The target is a bacterial ferritin-like diiron domain-containing protein, with the sequence: MDKEKVIECLNELLENELAGVVRYSHYAFMVFGHNRIPICSWLRSQAQESLTHANQIGEHITALGGHPSLKIGSLLESNKHKINDILKESLGHETHQVSVLHKLLKMVEGKSILLEEFAREMIVDEEMHIAEVEKMIKEPK

The starting binder is a nanobody (VHH) of 115 residues: QLQLVESGGGLVQAGGSMRLSCAASRNIDDYPVGWHRQAPGKQRELVAKIKDDVTYYADSVKGRFTISRDNTKNTVYLQMNSLKVEDTAVYYCAAREFGEAKKYWGQGTQVTVSS

The two are predicted to dock like this:
């Protein structure tokens, strides 16, 4: 296992999760319309989940003797207020995170039981999130 | 500290059904809860997970296992149908609080499927 490359990948994941905290908090401010209350609650919950994931990643970085990044990943000023536009933007963010998690999995699979289990479970979490967002984007009936 | 207690394991014949319970010491309705299993000589694997209204199942158990929760009892269930000998394992539940890096594990419950 290339420890230095794994730490770099974990730091990319960490930076993206920290961006997720900011993104989901911002999205909750931007939602307009009569469905605002339940959607804002859900978006704020996603910000909390992103922080949970960041904390998990940070603990793995320091356990490997790495330094956790202070950088925040990509943020967008798209000025969107429609729920579906916000959700489509978040879907792009989450899809990118899944791609980085697959990169991590390739680096650690068969080499570290701990990191392999972590990468696989994170992929499940992100795919469950993507599935929920896709359901929310779909028009009823 | 959050405590998780599994129950409902035991001996069952192939083709049979069994329901496992994971009782939490406090409210976990907002947290992802997963069932894992470890067969003799194998790595622990995630079998099913529930978060909000979304569920995940490993390919080996899809269509046979159902994860659910009862918010009034702080309990998550794993309904296992059409059991196979290869489902024999110790089953563990796990949960993680928001903002916490630490995952909490139960002590496990043995499921043995005989042919």
């Amino acid at each position: 296992m290339d420890k230095e490359k794994v730490i770099e990948c974990l730091n990319e994941l960490l930076e993206n999760e920290l961006a997720g905290v900011v993104r989901y908090s911002h999205y909750a401010f931007m939602v307009f319309g009569h469905n605002r209350i339940p959607i804002c609650s859900w978006l704020r919950s996603q910000a909390q989940e992103s922080l949970t994931h960041a904390n998990q990643i940070g603990e793995h970085i320091t356990a490997l003797g790495g330094h956790p990044s202070l950088k925040i990943g990509s943020l967008l000023e798209s000025n969107k207020h429609k729920i579906n536009d916000i959700l489509k933007e978040s879907l792009g963010h989450e899809t990118h995170q899944v791609s980085v998690l697959h990169k991590l999995l390739k680096m650690v699979e068969g080499k570290s039981i701990l990191l392999e289990e972590f990468a696989r479970e994170m992929i499940v979490d992100e795919e469950m999130h993507i599935a929920e967002v896709e359901k929310m984007i779909k028009e009823p009936k | 500290q959050l405590q998780l207690v599994e129950s409902g394991g035991g001996l069952v014949q192939a083709g049979g059904s069994m329901r496992l319970s994971c009782a939490a010491s406090r409210n976990i309705d907002d947290y992802p809860v997963g069932w894992h299993r470890q067969a003799p000589g194998k790595q622990r694997e995630l079998v099913a997970k529930i978060k909000d209204d979304v569920t995940y199942y490993a390919d080996s158990v899809k269509g046979r296992f159902t994860i659910s929760r009862d918010n009034t009892k702080n309990t998550v269930y794993l309904q296992m149908n059409s059991l196979k000998v290869e489902d024999t394992a110790v089953y563990y539940c796990a949960a993680r609080e928001f903002g916490e890096a630490k995952k909490y594990w139960g002590q496990g419950t043995q499921v043995t499927v005989s042919s």

The site lies on the target's helices, where a hydrophobic patch formed by V124 and M128 sits among the acidic residues E49, E121, D125 and E132 and polar residues such as Q46 and T52. The starting nanobody meets this surface mainly through CDR2 and CDR3, while its framework residues Q43 and L46 rest against target I113 and V124, respectively. Both chains are numbered sequentially, without an antibody numbering scheme. All structures and effects on binding described here are computed rather than measured.

The first trial makes the substitution G99R in CDR3, where the glycine backbone hydrogen-bonds to target T52 and N55. The variant is expected to bind about as well as the start, which remains the running best. The arginine only grazes T52, but binder F98 gains a backbone hydrogen bond to that residue and binder R96 a salt bridge with target D125. These gains may offset the loss of the glycine's bonds and of binder K51's packing against target E49.

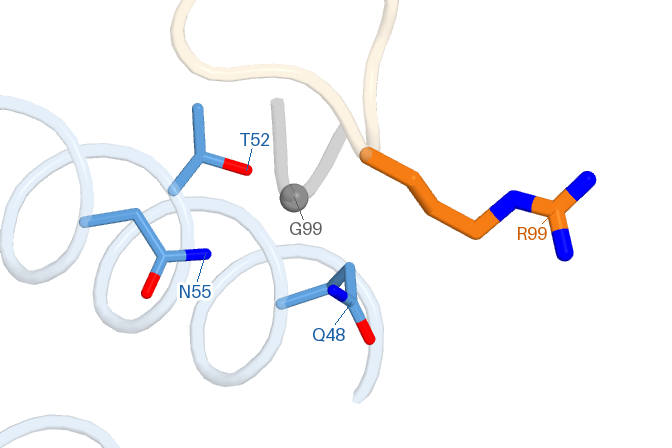
G99R is shown with target Q48, T52 and N55, with the old residue in gray, the new side chain in orange and target residues in blue. Here and below, any dashes link polar atoms that lie close in one sampled model; only those that persist from model to model count as bonds in the text.

In CDR2, V54Y replaces a valine that lies against target M128 and E132. A weaker binder is expected, and the valine stays. The variant cannot be placed reliably on the target, so it is only an inference that the aromatic ring is too bulky here.

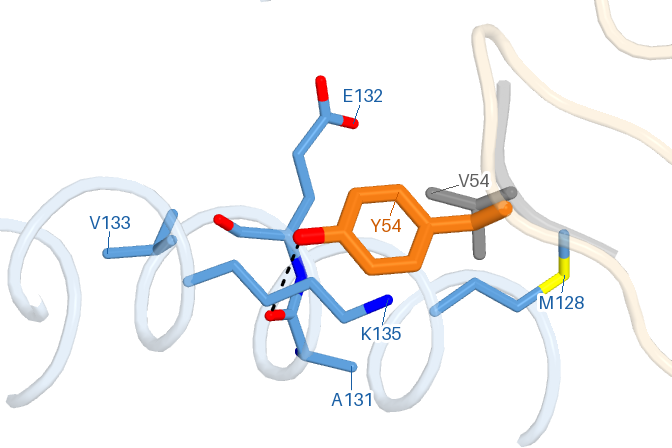
V54Y is shown with target M128, A131, E132, V133 and K135.

K49N alters a CDR2 lysine that forms salt bridges with target E121 and D125 and leans on M128. This variant is expected to be a weaker binder and is set aside. Its binding geometry is uncertain, but a short, neutral asparagine probably cannot replace either the lysine's reach or its attraction to the carboxylates.

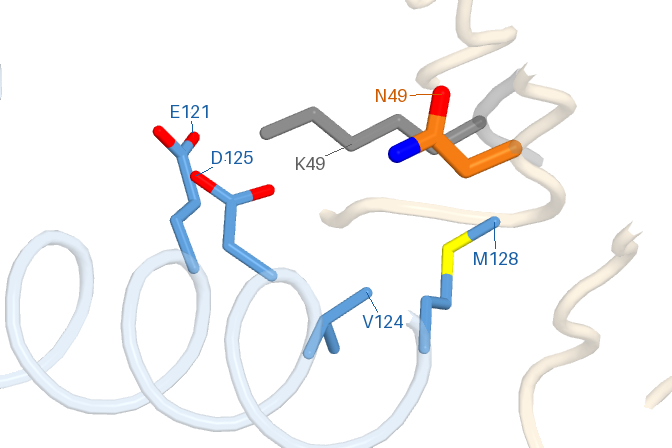
K49N is shown with target E121, V124, D125 and M128.

G99T returns to the CDR3 glycine whose backbone bonds to target T52 and N55. The prediction is for weaker binding, so glycine is retained. No dependable model of the complex emerges. Since the larger arginine is tolerated, size alone is an unlikely cause; threonine's branching next to the backbone may instead restrict the shape of the loop.

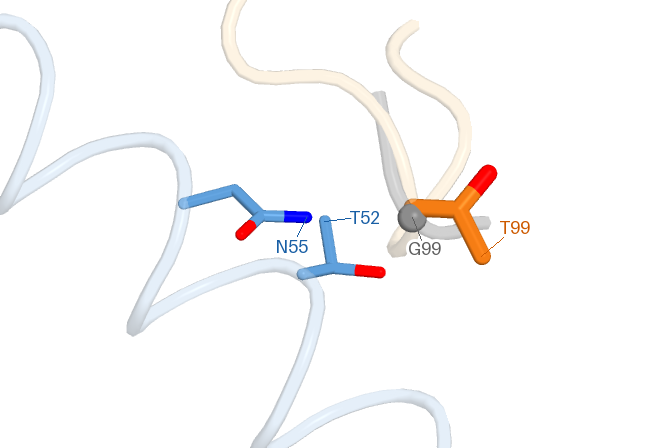
G99T, laid onto the earlier design's pose, is shown with target T52 and N55.

V54L exchanges the CDR2 valine touching target M128 and E132 for a longer aliphatic residue. Expected binding is essentially unchanged, and the substitution is not kept. Leucine touches the same target residues, while binder F98 loses its packing against target E49. The extra carbon appears to find no additional surface to cover.

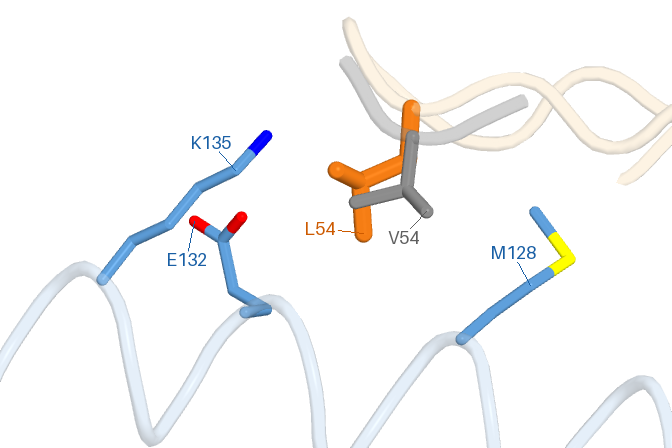
V54L is shown with target M128, E132 and K135.

Y56I replaces the CDR2 tyrosine that covers target V124 and M128. The result is expected to be a comparable binder, and the running best stands. Isoleucine covers the same patch, suggesting that this contact does not require an aromatic ring. Elsewhere, binder R96 gains a salt bridge with target E121, and binder K51 no longer packs against target E49.

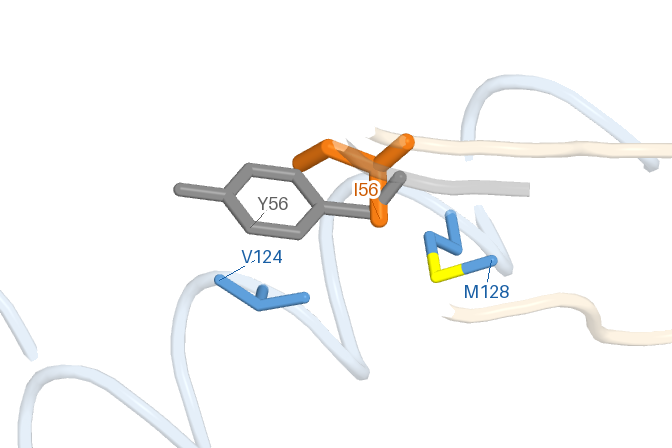
Y56I is shown with target V124 and M128.

K51V removes a CDR2 lysine that hydrogen-bonds to target Q46 and both lies against E49 and forms a salt bridge with it. The variant is expected to bind more weakly and is dropped. Its contacts cannot be assigned with confidence, although valine's lack of a charge or side-chain hydrogen-bond donor is a plausible cause.

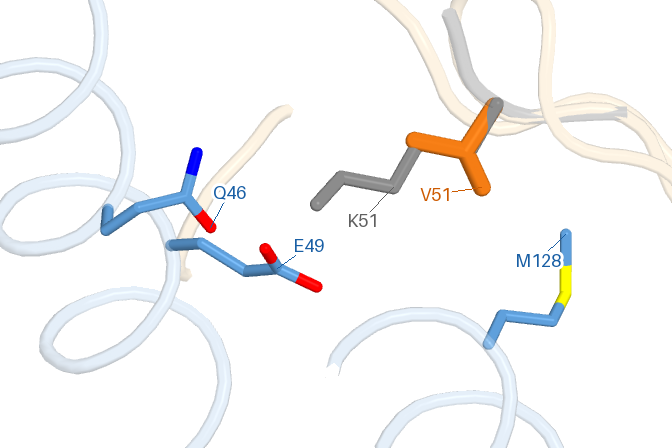
K51V, laid onto the earlier design's pose, is shown with target Q46, E49 and M128.

Y56M puts a flexible side chain in place of the tyrosine over target V124 and M128. No appreciable change in binding is expected, and tyrosine remains. Methionine preserves those contacts, and binder R96 again pairs with target E121. Together with Y56I, this suggests that hydrophobic coverage matters more than exact shape at position 56.

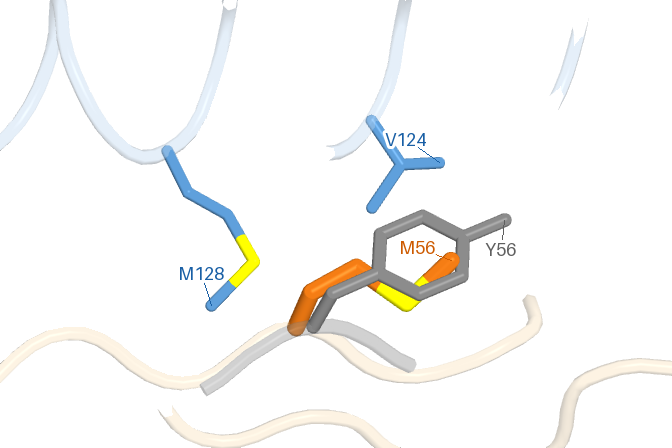
Y56M is shown with target V124 and M128.

In CDR3, F98A removes a ring that rests on target Q48 and E49. The variant is expected to be neither a stronger nor a weaker binder, and it is not carried forward. Alanine makes only a glancing contact with target T52, so the ring's packing against this polar surface seems to contribute little.

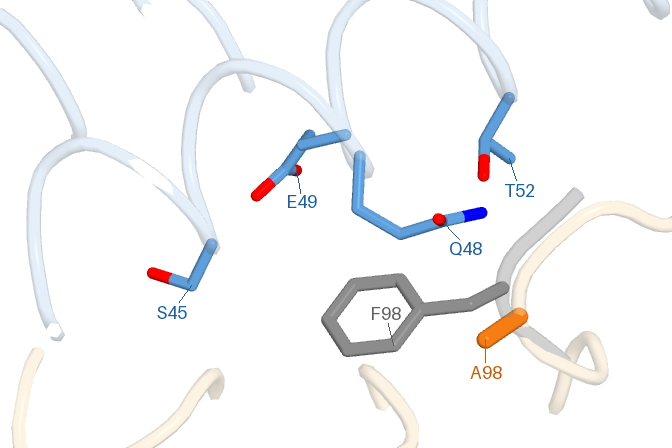
F98A is shown with target S45, Q48, E49 and T52.

K51N places a polar amide where the CDR2 lysine engages target Q46 and E49. Binding is expected to weaken, and the lysine is retained. The model gives no trustworthy arrangement for this variant. Because both valine and asparagine fall short, the position probably depends on lysine's charge, its length or both.

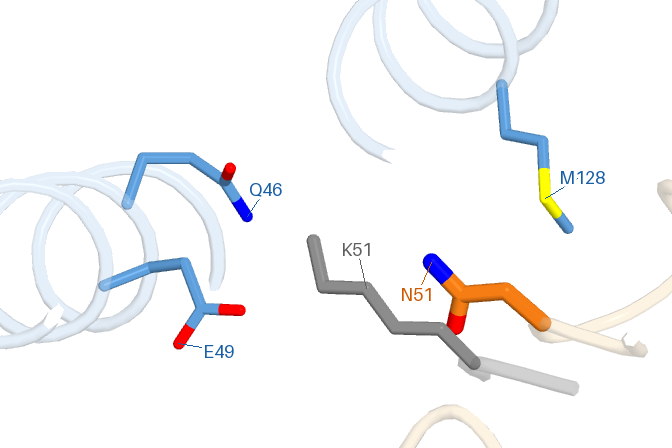
K51N is shown with target Q46, E49 and M128.

D52R reverses the charge of a CDR2 aspartate that has no persistent contact with the target. This variant is expected to be a much stronger binder and becomes the running best. The arginine forms a salt bridge with target E132, and the neighboring binder K51 gains one with the same glutamate. The improvement likely reflects both the new pairing and the removal of a negative charge near an acidic surface.

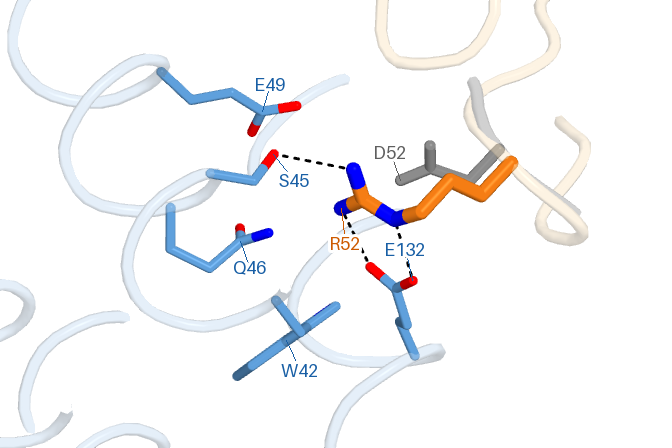
D52R is shown with target W42, S45, Q46, E49 and E132.

With R52 in place, V54I enlarges the valine that contacts target M128 and E132. A stronger binder is expected, and the substitution joins the running best. Isoleucine keeps those contacts and extends to target A131 and K135. It retains valine's branching while adding a carbon, which may fit better than leucine or tyrosine, although those residues were tried without R52.

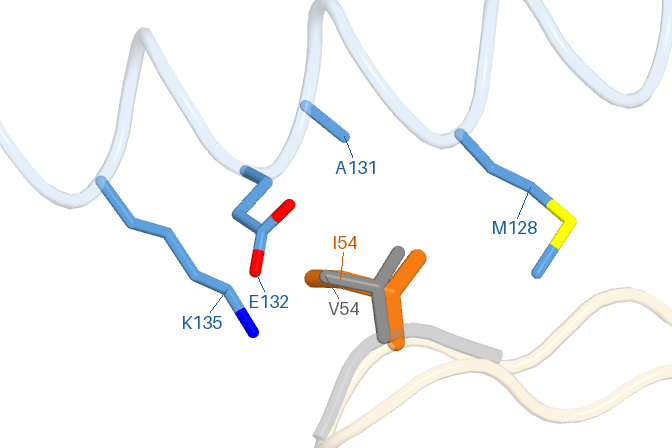
V54I is shown with target M128, A131, E132 and K135.

R52N neutralizes the CDR2 position now paired with target E132. The variant is expected to be a weaker binder than the running best, so arginine stays. Asparagine hydrogen-bonds to E132, and binder K51 picks up a hydrogen bond to target Q46. These apparently do not compensate for the salt bridge, implying that arginine offers more than the mere absence of aspartate.

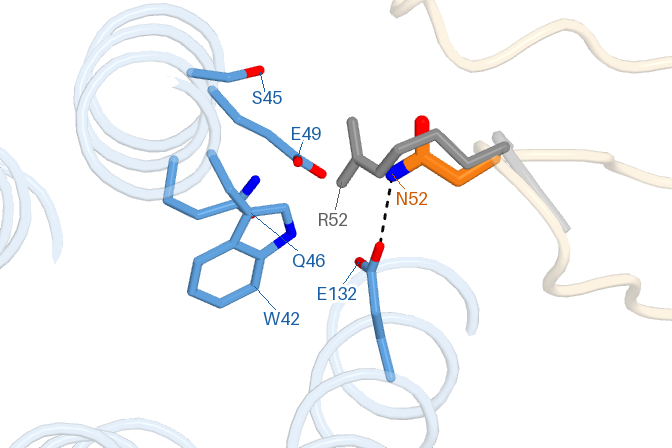
R52N is shown with target W42, S45, Q46, E49 and E132.

I50Y changes a CDR2 isoleucine that only brushes target M128. Much weaker binding is expected, and the substitution is rejected. The tyrosine's contact with M128 is just as marginal, so the contacts do not explain the loss. One possibility is that the larger ring disturbs the nanobody's own packing beneath CDR2.

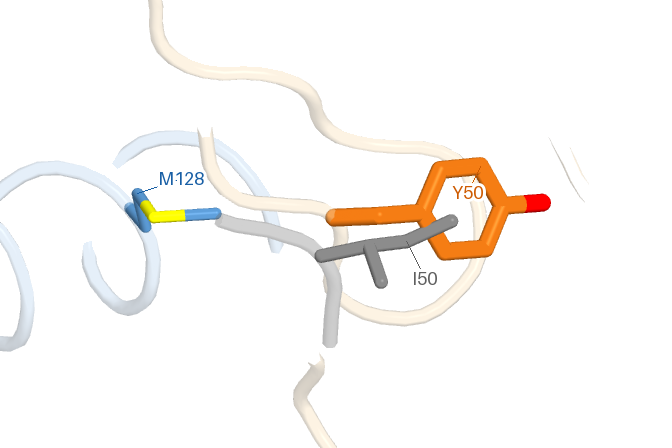
I50Y is shown with target M128.

In CDR1, P32I replaces a proline that makes no lasting contact with the target. The variant is expected to be a stronger binder and takes over as the running best. Isoleucine has no lasting contact either, but the interface shifts: binder R96 gains salt bridges with target E49 and D125, and binder F98 settles against target S45. Meanwhile, binder K51 loses its salt bridge with target E49, and binder Q43 and R96 lose their packing against target I113 and T52, respectively. The benefit is probably indirect, perhaps arising from a repositioning of CDR3.

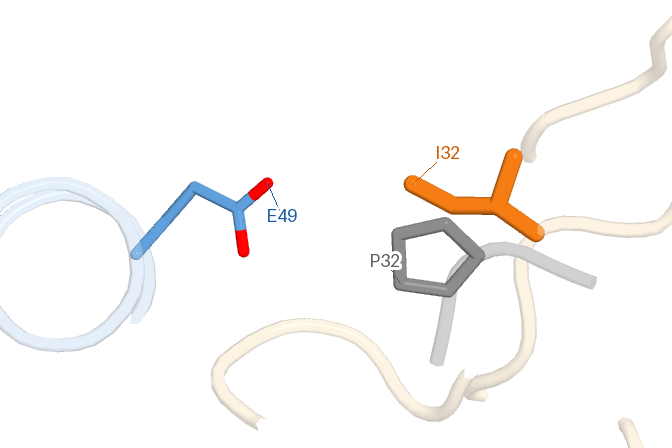
P32I is shown with target E49.

I54D introduces a carboxylate where the CDR2 isoleucine lies across target M128, A131, E132 and K135. The result is expected to be a far weaker binder, and isoleucine is kept. Aspartate forms a salt bridge with target K135 but sits close to the negatively charged E132, while binder D53 no longer approaches that glutamate. Lost packing and the new repulsion likely outweigh both the added bridge and the relief at D53.

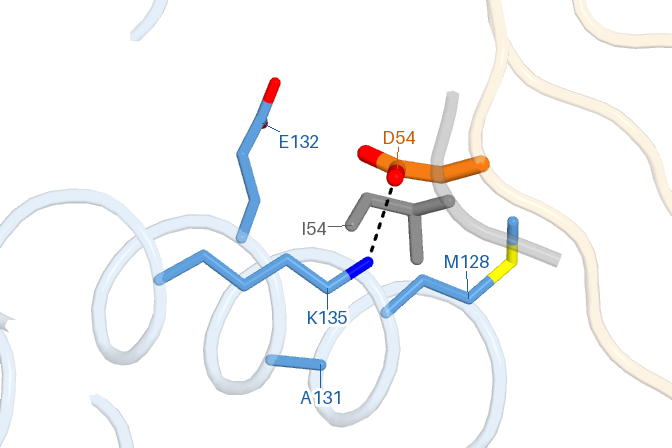
I54D is shown with target M128, A131, E132 and K135.

The best design overall carries P32I, D52R and V54I. Its interface is modelled with confidence, and it is expected to be a much stronger binder than the start. Its sequence is: QLQLVESGGGLVQAGGSMRLSCAASRNIDDYIVGWHRQAPGKQRELVAKIKRDITYYADSVKGRFTISRDNTKNTVYLQMNSLKVEDTAVYYCAAREFGEAKKYWGQGTQVTVSS

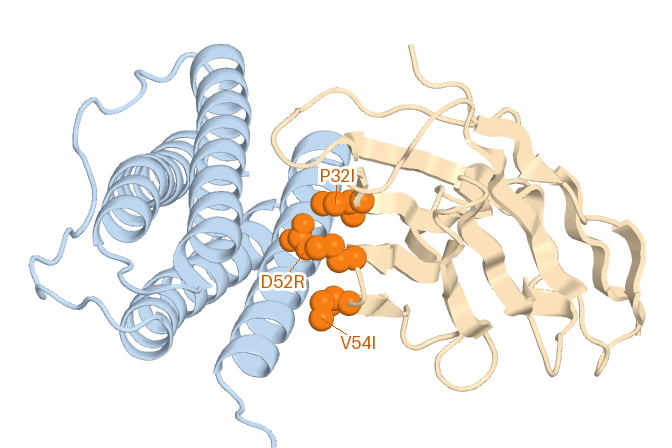
The final complex is shown with the target in pale blue, the binder in pale orange and the side chains changed by P32I, D52R and V54I as orange spheres.

Against this target, the predictions favor a binder that surrounds a hydrophobic contact with long, positively charged side chains. In CDR2, K49 pairs with target E121 and D125, while K51 and R52 pair with target E132, and every shorter, neutral replacement tried at these positions is expected to weaken binding. CDR3 extends the pattern, with R96 meeting target E49 and D125 and K103 meeting target E121, though neither is varied here. Binder L46, I54 and Y56 cover the patch around target V124 and M128. Position 54 favors isoleucine, whereas position 56 accepts tyrosine, isoleucine or methionine about equally, and the ring at position 98 appears dispensable in the starting design.

The predictions disfavor aspartate at binder positions 52 and 54, tyrosine at 54 and threonine in place of G99. They also favor isoleucine over proline at position 32 and over tyrosine at position 50, so residues with little or no target contact deserve attention as possible supports for the binding loops.